# Reading a nanobody interface on a phage SprT-like protein

The target is an SprT-like protein, or possibly one domain of it, from an uncultured Caudovirales phage.

Target sequence: MRIRIANRTWSLDFVKASEMQSRANWGECDLPTARKPMMTVRRSLAPKAMLNVTVHEMLHACRPELSEEAVKDTADIIATALYKLGARITPPTV

Starting nanobody: QVQLVESGGGLVQAGGSLRLSCAASGYTISNSVMGWYRQAPGKERELVAGINTSDGPPYYADSVKGRFTISRDNAKNTVYLQMNSLKPEDTAVYYCAASKGSRIRFQYWGQGTQVTVSS

A model of the two together, with the target as the first chain:
Amino acid sequence: MRIRIANRTWSLDFVKASEMQSRANWGECDLPTARKPMMTVRRSLAPKAMLNVTVHEMLHACRPELSEEAVKDTADIIATALYKLGARITPPTV
Amino acid sequence: QVQLVESGGGLVQAGGSLRLSCAASGYTISNSVMGWYRQAPGKERELVAGINTSDGPPYYADSVKGRFTISRDNAKNTVYLQMNSLKPEDTAVYYCAASKGSRIRFQYWGQGTQVTVSS
Repeated sequence: MRIRIANRTWSLDFVKASEMQSRANWGECDLPTARKPMMTVRRSLAPKAMLNVTVHEMLHACRPELSEEAVKDTADIIATALYKLGARITPPTV
Repeated sequence: QVQLVESGGGLVQAGGSLRLSCAASGYTISNSVMGWYRQAPGKERELVAGINTSDGPPYYADSVKGRFTISRDNAKNTVYLQMNSLKPEDTAVYYCAASKGSRIRFQYWGQGTQVTVSS
């Protein structure tokens, strides 16, 4: 899907593990100044993990200056709260 | 073995300039995102500048835009951070970082170089 962040159009895609730059990664995010900036989230995650990873990568896209620890701590709080409110990620079907 | 070695840190007066260098060995920097992070005492590391592989302009944090310039010399396998109009709040240890590919997931880190800006 496409999303506007800081006057740039990003793609946010839910992909197989084999389509990640690293198969160990659950999410990945480009530098905001990449020519075609992309966020990728592993499609096979459990619902709460998928919400968490999606928020995590969006934080990297919005605030690339933040450390991995700061992004993780913030995503954990936001995703937990949204999950308790009933929020769920439904990846597009292929 | 991948090594990243920073140099060029030191003590400087506010308003002054420093140029940091990051020499890479065992790794070709032209194929990846390179970044400069800084960590002040009691604070978390933050990305202040990043440079893409071959396209797109560099990334700068808002706190350093217009003052810092990241550049790359692929022939020397070296990344630079030119820091101008330095402020006391720029005081930190500066780390060079490299990722595999074009994504923000830095696998390789230098040991850091201290920058101290006195008023």

The site is mostly loops, with a strand at Glu28 and Cys29 and some helix nearby. The binder's CDR3 lies along that strand, CDR2 meets the target's Leu31 to Arg35, and the framework reaches its Pro64 and Glu65. Numbering is sequential along each chain and follows no antibody scheme.

All structures and binding effects here are model predictions, not experimental findings.

## Either side of the target's Leu31

How should R105N rank against the starting design?

Prediction: above it. In CDR3, Arg105 packs against the target's Asn25 and hydrogen-bonds to it and to the Gly27 backbone. The shorter, neutral asparagine only grazes Asn25, so contacts don't explain the gain. This becomes the working design.

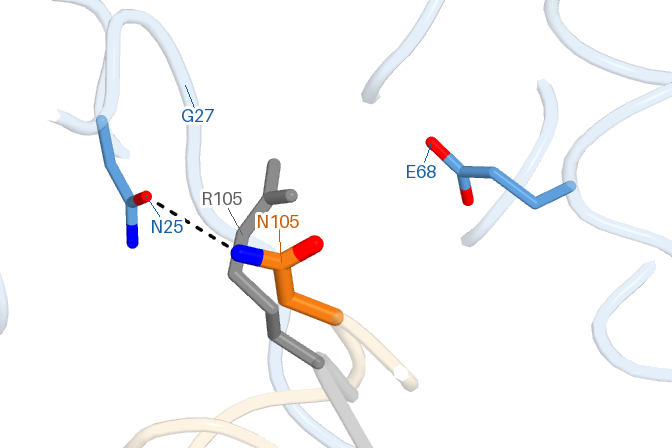
R105N near the target's Asn25 and Gly27, with the old side chain gray, the new one orange and target residues blue. Throughout, dashed lines are the polar contacts of just the one model drawn; the text goes by what most predictions agree on, which may be fewer bonds.

Where does a design with N52S and P57S land relative to the working design?

Prediction: below it. In CDR2, Asn52 rests on the target's Leu31, while Pro57 packs against Thr33 and hydrogen-bonds to it through the backbone. With both serines, the binder has no reliable placement, and either could be responsible.

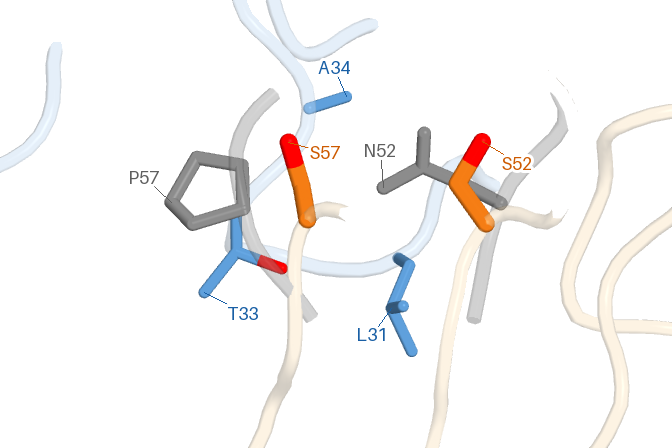
N52S and P57S beside the target's Leu31, Thr33 and Ala34.

After R103Y and I104L, how well does the nanobody bind?

Prediction: about as well as before. Tyr103 trades arginine's salt bridges with the target's Glu28 and Asp30 for a hydrogen bond to Asn25. Leu104 keeps isoleucine's backbone bond to Cys29 and its packing, and also reaches Pro64. The pair is not kept.

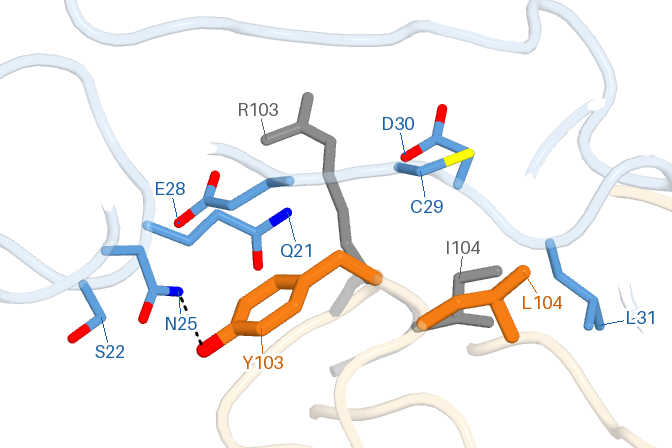
R103Y and I104L with target residues including Asn25, Glu28 and Cys29.

What is the effect of P58L on binding?

Prediction: strongly negative. The binder's Pro58 only brushes the target's Thr33, yet leucine leaves no convincing pose. Proline restricts the backbone, so its job may be to shape CDR2.

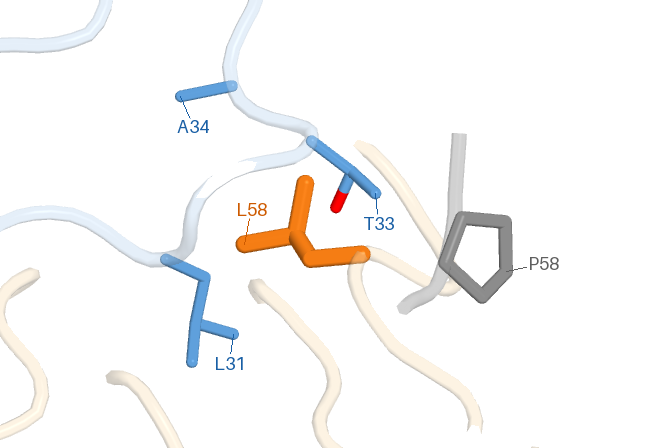
P58L near the target's Leu31, Thr33 and Ala34.

Are P58Y and S102L tolerated without loss of affinity?

Prediction: no, much affinity is lost. Pro58 goes again, along with the CDR3 serine whose side chain and backbone hydrogen-bond to the target's Gln21. No dependable pose emerges. Losing the proline could suffice, as with P58L, so this says little about Leu102.

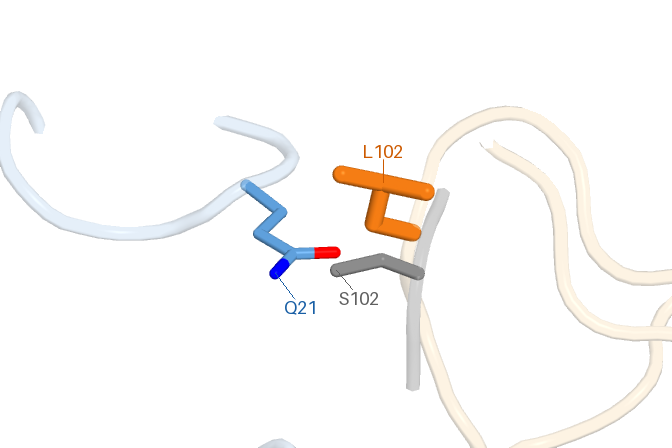
S102L beside the target's Gln21, with the variant laid onto the earlier design's pose.

Would S54T bind less well than the working design?

Prediction: no, about as well. Ser54 in CDR2 skims the target's Ala34 and Arg35, and threonine makes no lasting contact. The extra methyl seems to matter little at this edge, and serine stays.

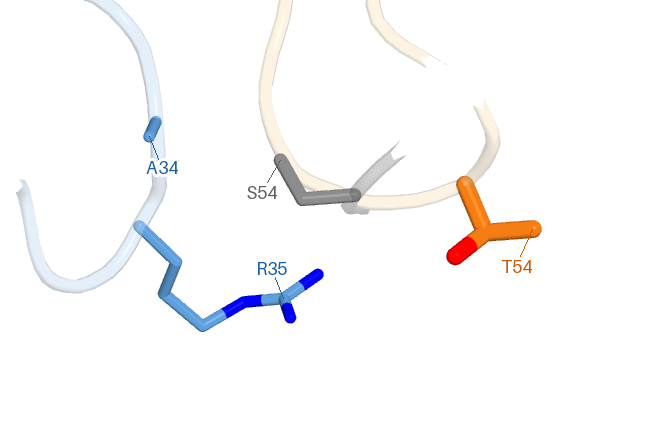
S54T near the target's Ala34 and Arg35.

## The CDR3 tip and the flank of CDR2

How should R103Y alone rank against the working design?

Prediction: far above it. The binder's Tyr103 packs against the target's Gln21 and Glu28 and hydrogen-bonds to Ser22 and Asn25. Elsewhere, the binder's Tyr59 settles on Leu31, and its Asn105 bonds to the target's Glu57 and Cys29 backbone.

A ring with a hydroxyl apparently suits this polar patch better than arginine, whose exposed salt bridges must compete with water. The result also suggests that I104L cancels the benefit in the earlier pair. R103Y joins the working design.

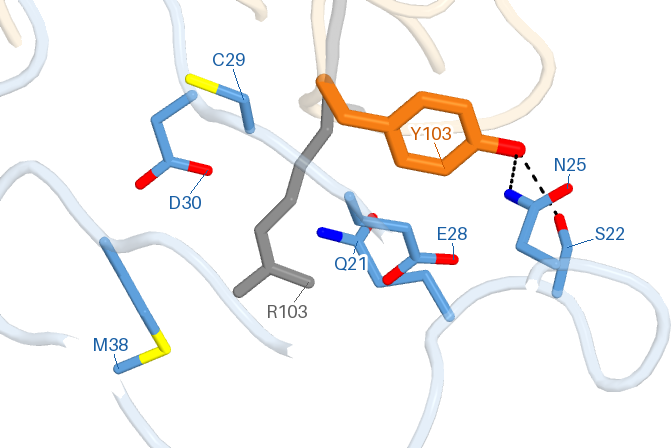
R103Y with target residues including Gln21, Ser22, Asn25 and Glu28.

Where does a design with Y59R and S102G land?

Prediction: far below the working design. The binder's Tyr59 lies against the target's nonpolar Leu31 and Pro64, and Ser102 bonds to Gln21. The variant has no trustworthy pose. A charge may suit that nonpolar patch poorly, or glycine may loosen CDR3; the pair cannot separate these.

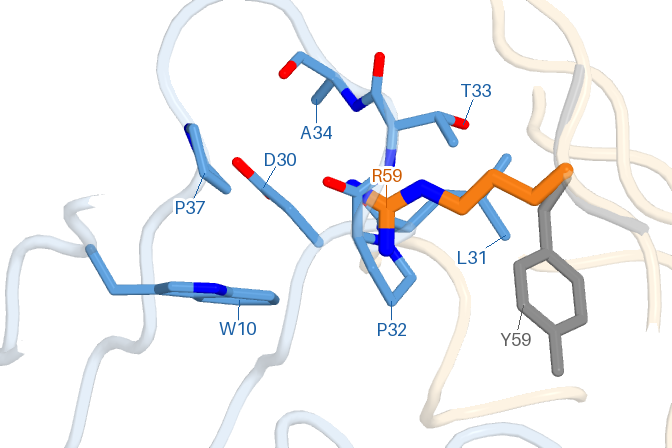
Y59R near the target's Leu31, Pro32 and Thr33, with the variant laid onto the earlier design's pose.

After G50P and Y59W, how well does the nanobody bind?

Prediction: much less well than before. Gly50 in CDR2 lightly touches the target's Leu31, which Tyr59 also covers. The model cannot place the variant with confidence. Proline could strain the backbone, or tryptophan could crowd the patch.

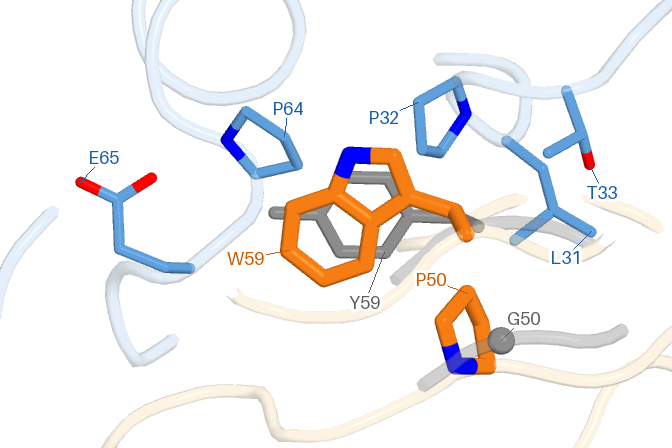
G50P and Y59W near the target's Leu31, Pro64 and Glu65.

What is the effect of P57S alone?

Prediction: strongly negative. Serine only grazes the target's Leu31 and Thr33, and the backbone bond to Thr33 shifts to the binder's Pro58. Its Asn52 also comes off Leu31, and its Asp55 stops packing on Arg35. Pro57 seems to keep the whole loop aligned.

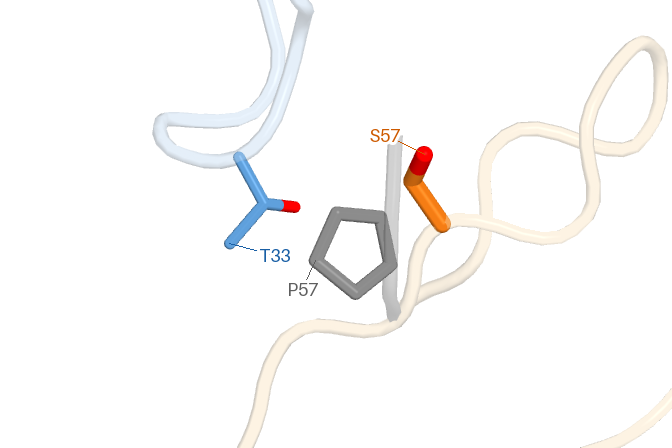
P57S beside the target's Thr33.

Are S32N and S102K tolerated without loss of affinity?

Prediction: yes, and affinity even improves. Position 32, in CDR1, has no steady target contact before or after. Lys102 keeps the backbone bond to the target's Gln21 but loses serine's side-chain bond.

Elsewhere, the binder's Glu44 gains a bond to Ser67 and its Asp55 packs on Ala34, while the Asn52–Leu31, Tyr103–Ser22 and Asn105–Cys29 contacts (binder first) disappear. This mixed exchange gives no clear explanation, and neither substitution can take the credit alone. Both are carried forward.

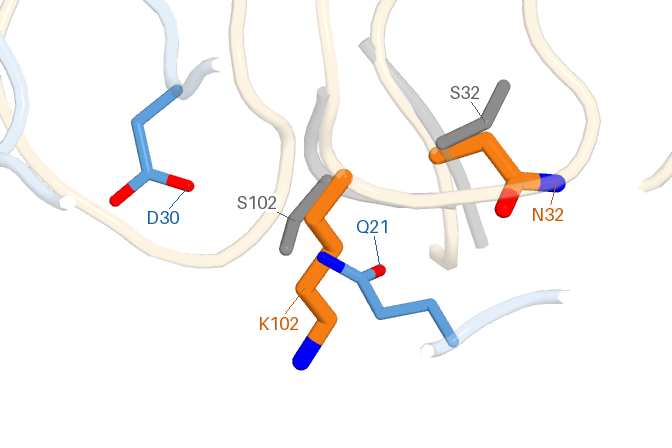
S32N and S102K with the target's Gln21 and Asp30.

## CDR2 against the Thr33–Arg35 loop

Would D55E bind less well than the working design?

Prediction: yes, less well. The binder's Asp55 packs on the target's Ala34 and hydrogen-bonds to the Arg35 backbone. Glutamate, one carbon longer, instead packs against Arg35 and forms a salt bridge with it. The short reach to the backbone appears to be worth more.

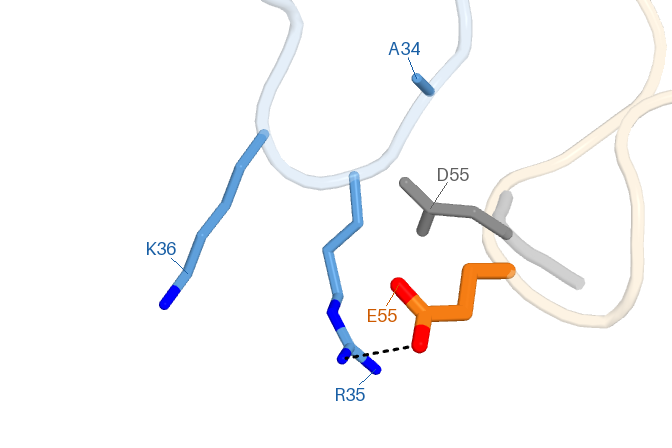
D55E beside the target's Ala34, Arg35 and Lys36.

How should D55G rank against the working design?

Prediction: far below it. With no side chain, Gly55 loses the bond to the target's Arg35 backbone and only skims the loop. The binder's Tyr103 also loses its bond to Asn25. It gains packing on Cys29 and Asp30, and Tyr59 gains a backbone bond to Thr33, but these apparently don't compensate.

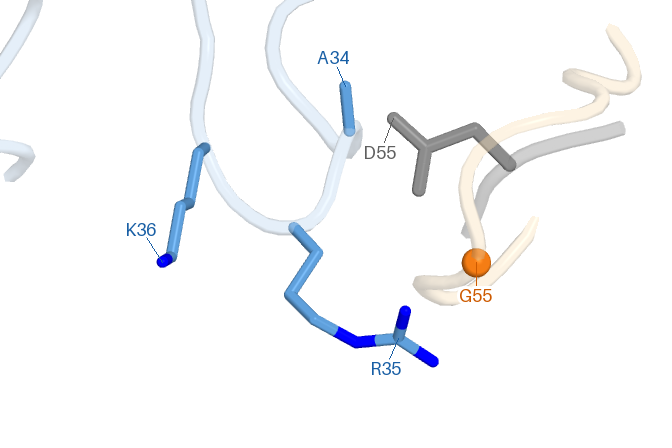
D55G beside the target's Ala34, Arg35 and Lys36.

Where does a design with D55N and G56P land?

Prediction: far below the working design. Asn55 resembles aspartate in size but holds no steady contact, and Pro56 merely brushes the target's Thr33. In CDR3, Asn105 gains a bond to the target's His60. Lost charge or a distorted turn could each explain the drop.

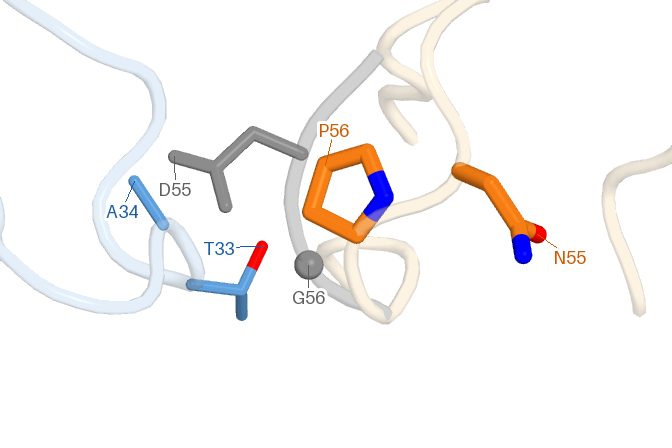
D55N and G56P near the target's Thr33 and Ala34, with the old binder laid onto the new pose.

After P57S on the current working design, how well does the nanobody bind?

Prediction: much less well than before. With serine replacing the proline that packs and bonds against the target's Thr33, no credible pose remains. The dependence on Pro57 appears to persist with Asn32 and Lys102 in place.

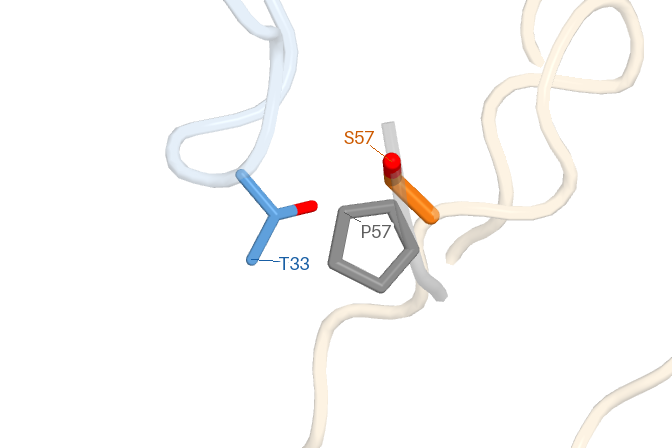
P57S next to the target's Thr33.

## CDR3 beside Gln21 and Cys29

What is the effect of G101Y on binding?

Prediction: strongly negative. The binder's Gly101 hardly touches the target's Gln21, whereas tyrosine packs on Gln21 and Ser22. The added contact doesn't explain the loss; CDR3 may need a backbone shape that glycine adopts more easily.

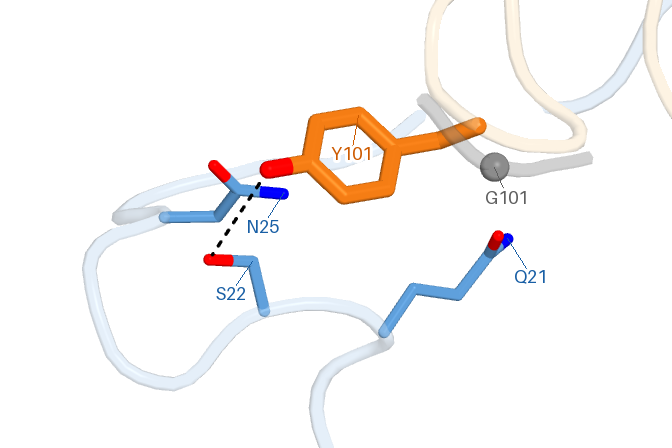
G101Y near the target's Gln21, Ser22 and Asn25.

Is I104P tolerated without loss of affinity?

Prediction: no, the loss is large. The binder's Ile104 pairs backbone to backbone with the target's Cys29 and packs against Cys29, Leu31, His60 and Pro64. The variant has no reliable pose. Proline lacks a backbone NH and fits strands poorly, so it probably disrupts that pairing.

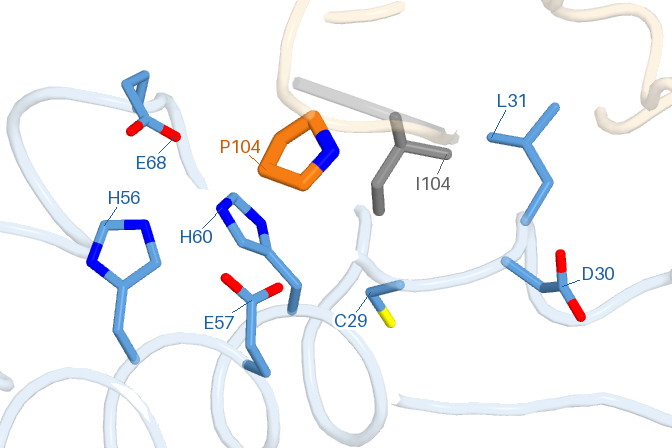
I104P with target residues including Cys29, Leu31 and His60.

## What this target wants

The best design carries R105N, R103Y, S32N and S102K. It is predicted to bind far better than the start, with moderate confidence in its interface.

Final sequence: QVQLVESGGGLVQAGGSLRLSCAASGYTISNNVMGWYRQAPGKERELVAGINTSDGPPYYADSVKGRFTISRDNAKNTVYLQMNSLKPEDTAVYYCAASKGKYINFQYWGQGTQVTVSS

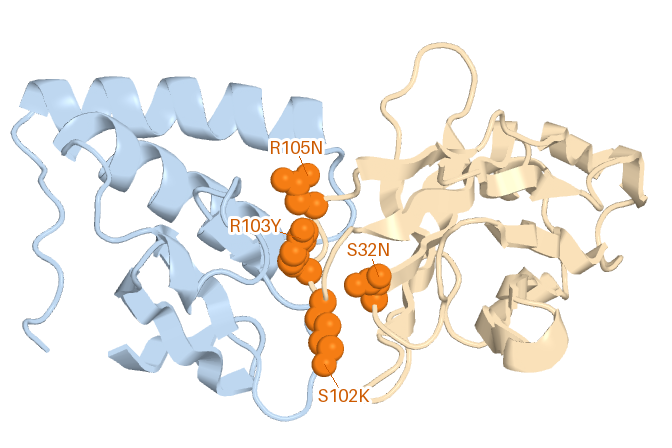
The final complex, with the target pale blue, the binder pale orange and side chains that differ from the start as orange spheres.

In the binder's CDR3, the predictions favor tyrosine at 103 against the target's Gln21, Asn25 and Glu28, and isoleucine at 104, pairing with Cys29 and packing toward Leu31. They prefer asparagine to arginine at 105, and favor Lys102, tested only together with Asn32.

In CDR2, they favor prolines at 57 and 58 beside the target's Thr33, and a short acidic side chain at 55 to reach the Arg35 backbone. The binder's Tyr59 covers Leu31 and Pro64, though it is never changed alone. In the framework, Leu47 meets the target's Pro64 and Glu65, and Glu44 bonds to Ser67; neither is varied.

The predictions argue against removing those CDR2 prolines, putting proline at 104 or adding bulk at Gly101. They also caution against choosing a residue just for a salt bridge: at both 55 and 103, the better-ranked side chain does without one.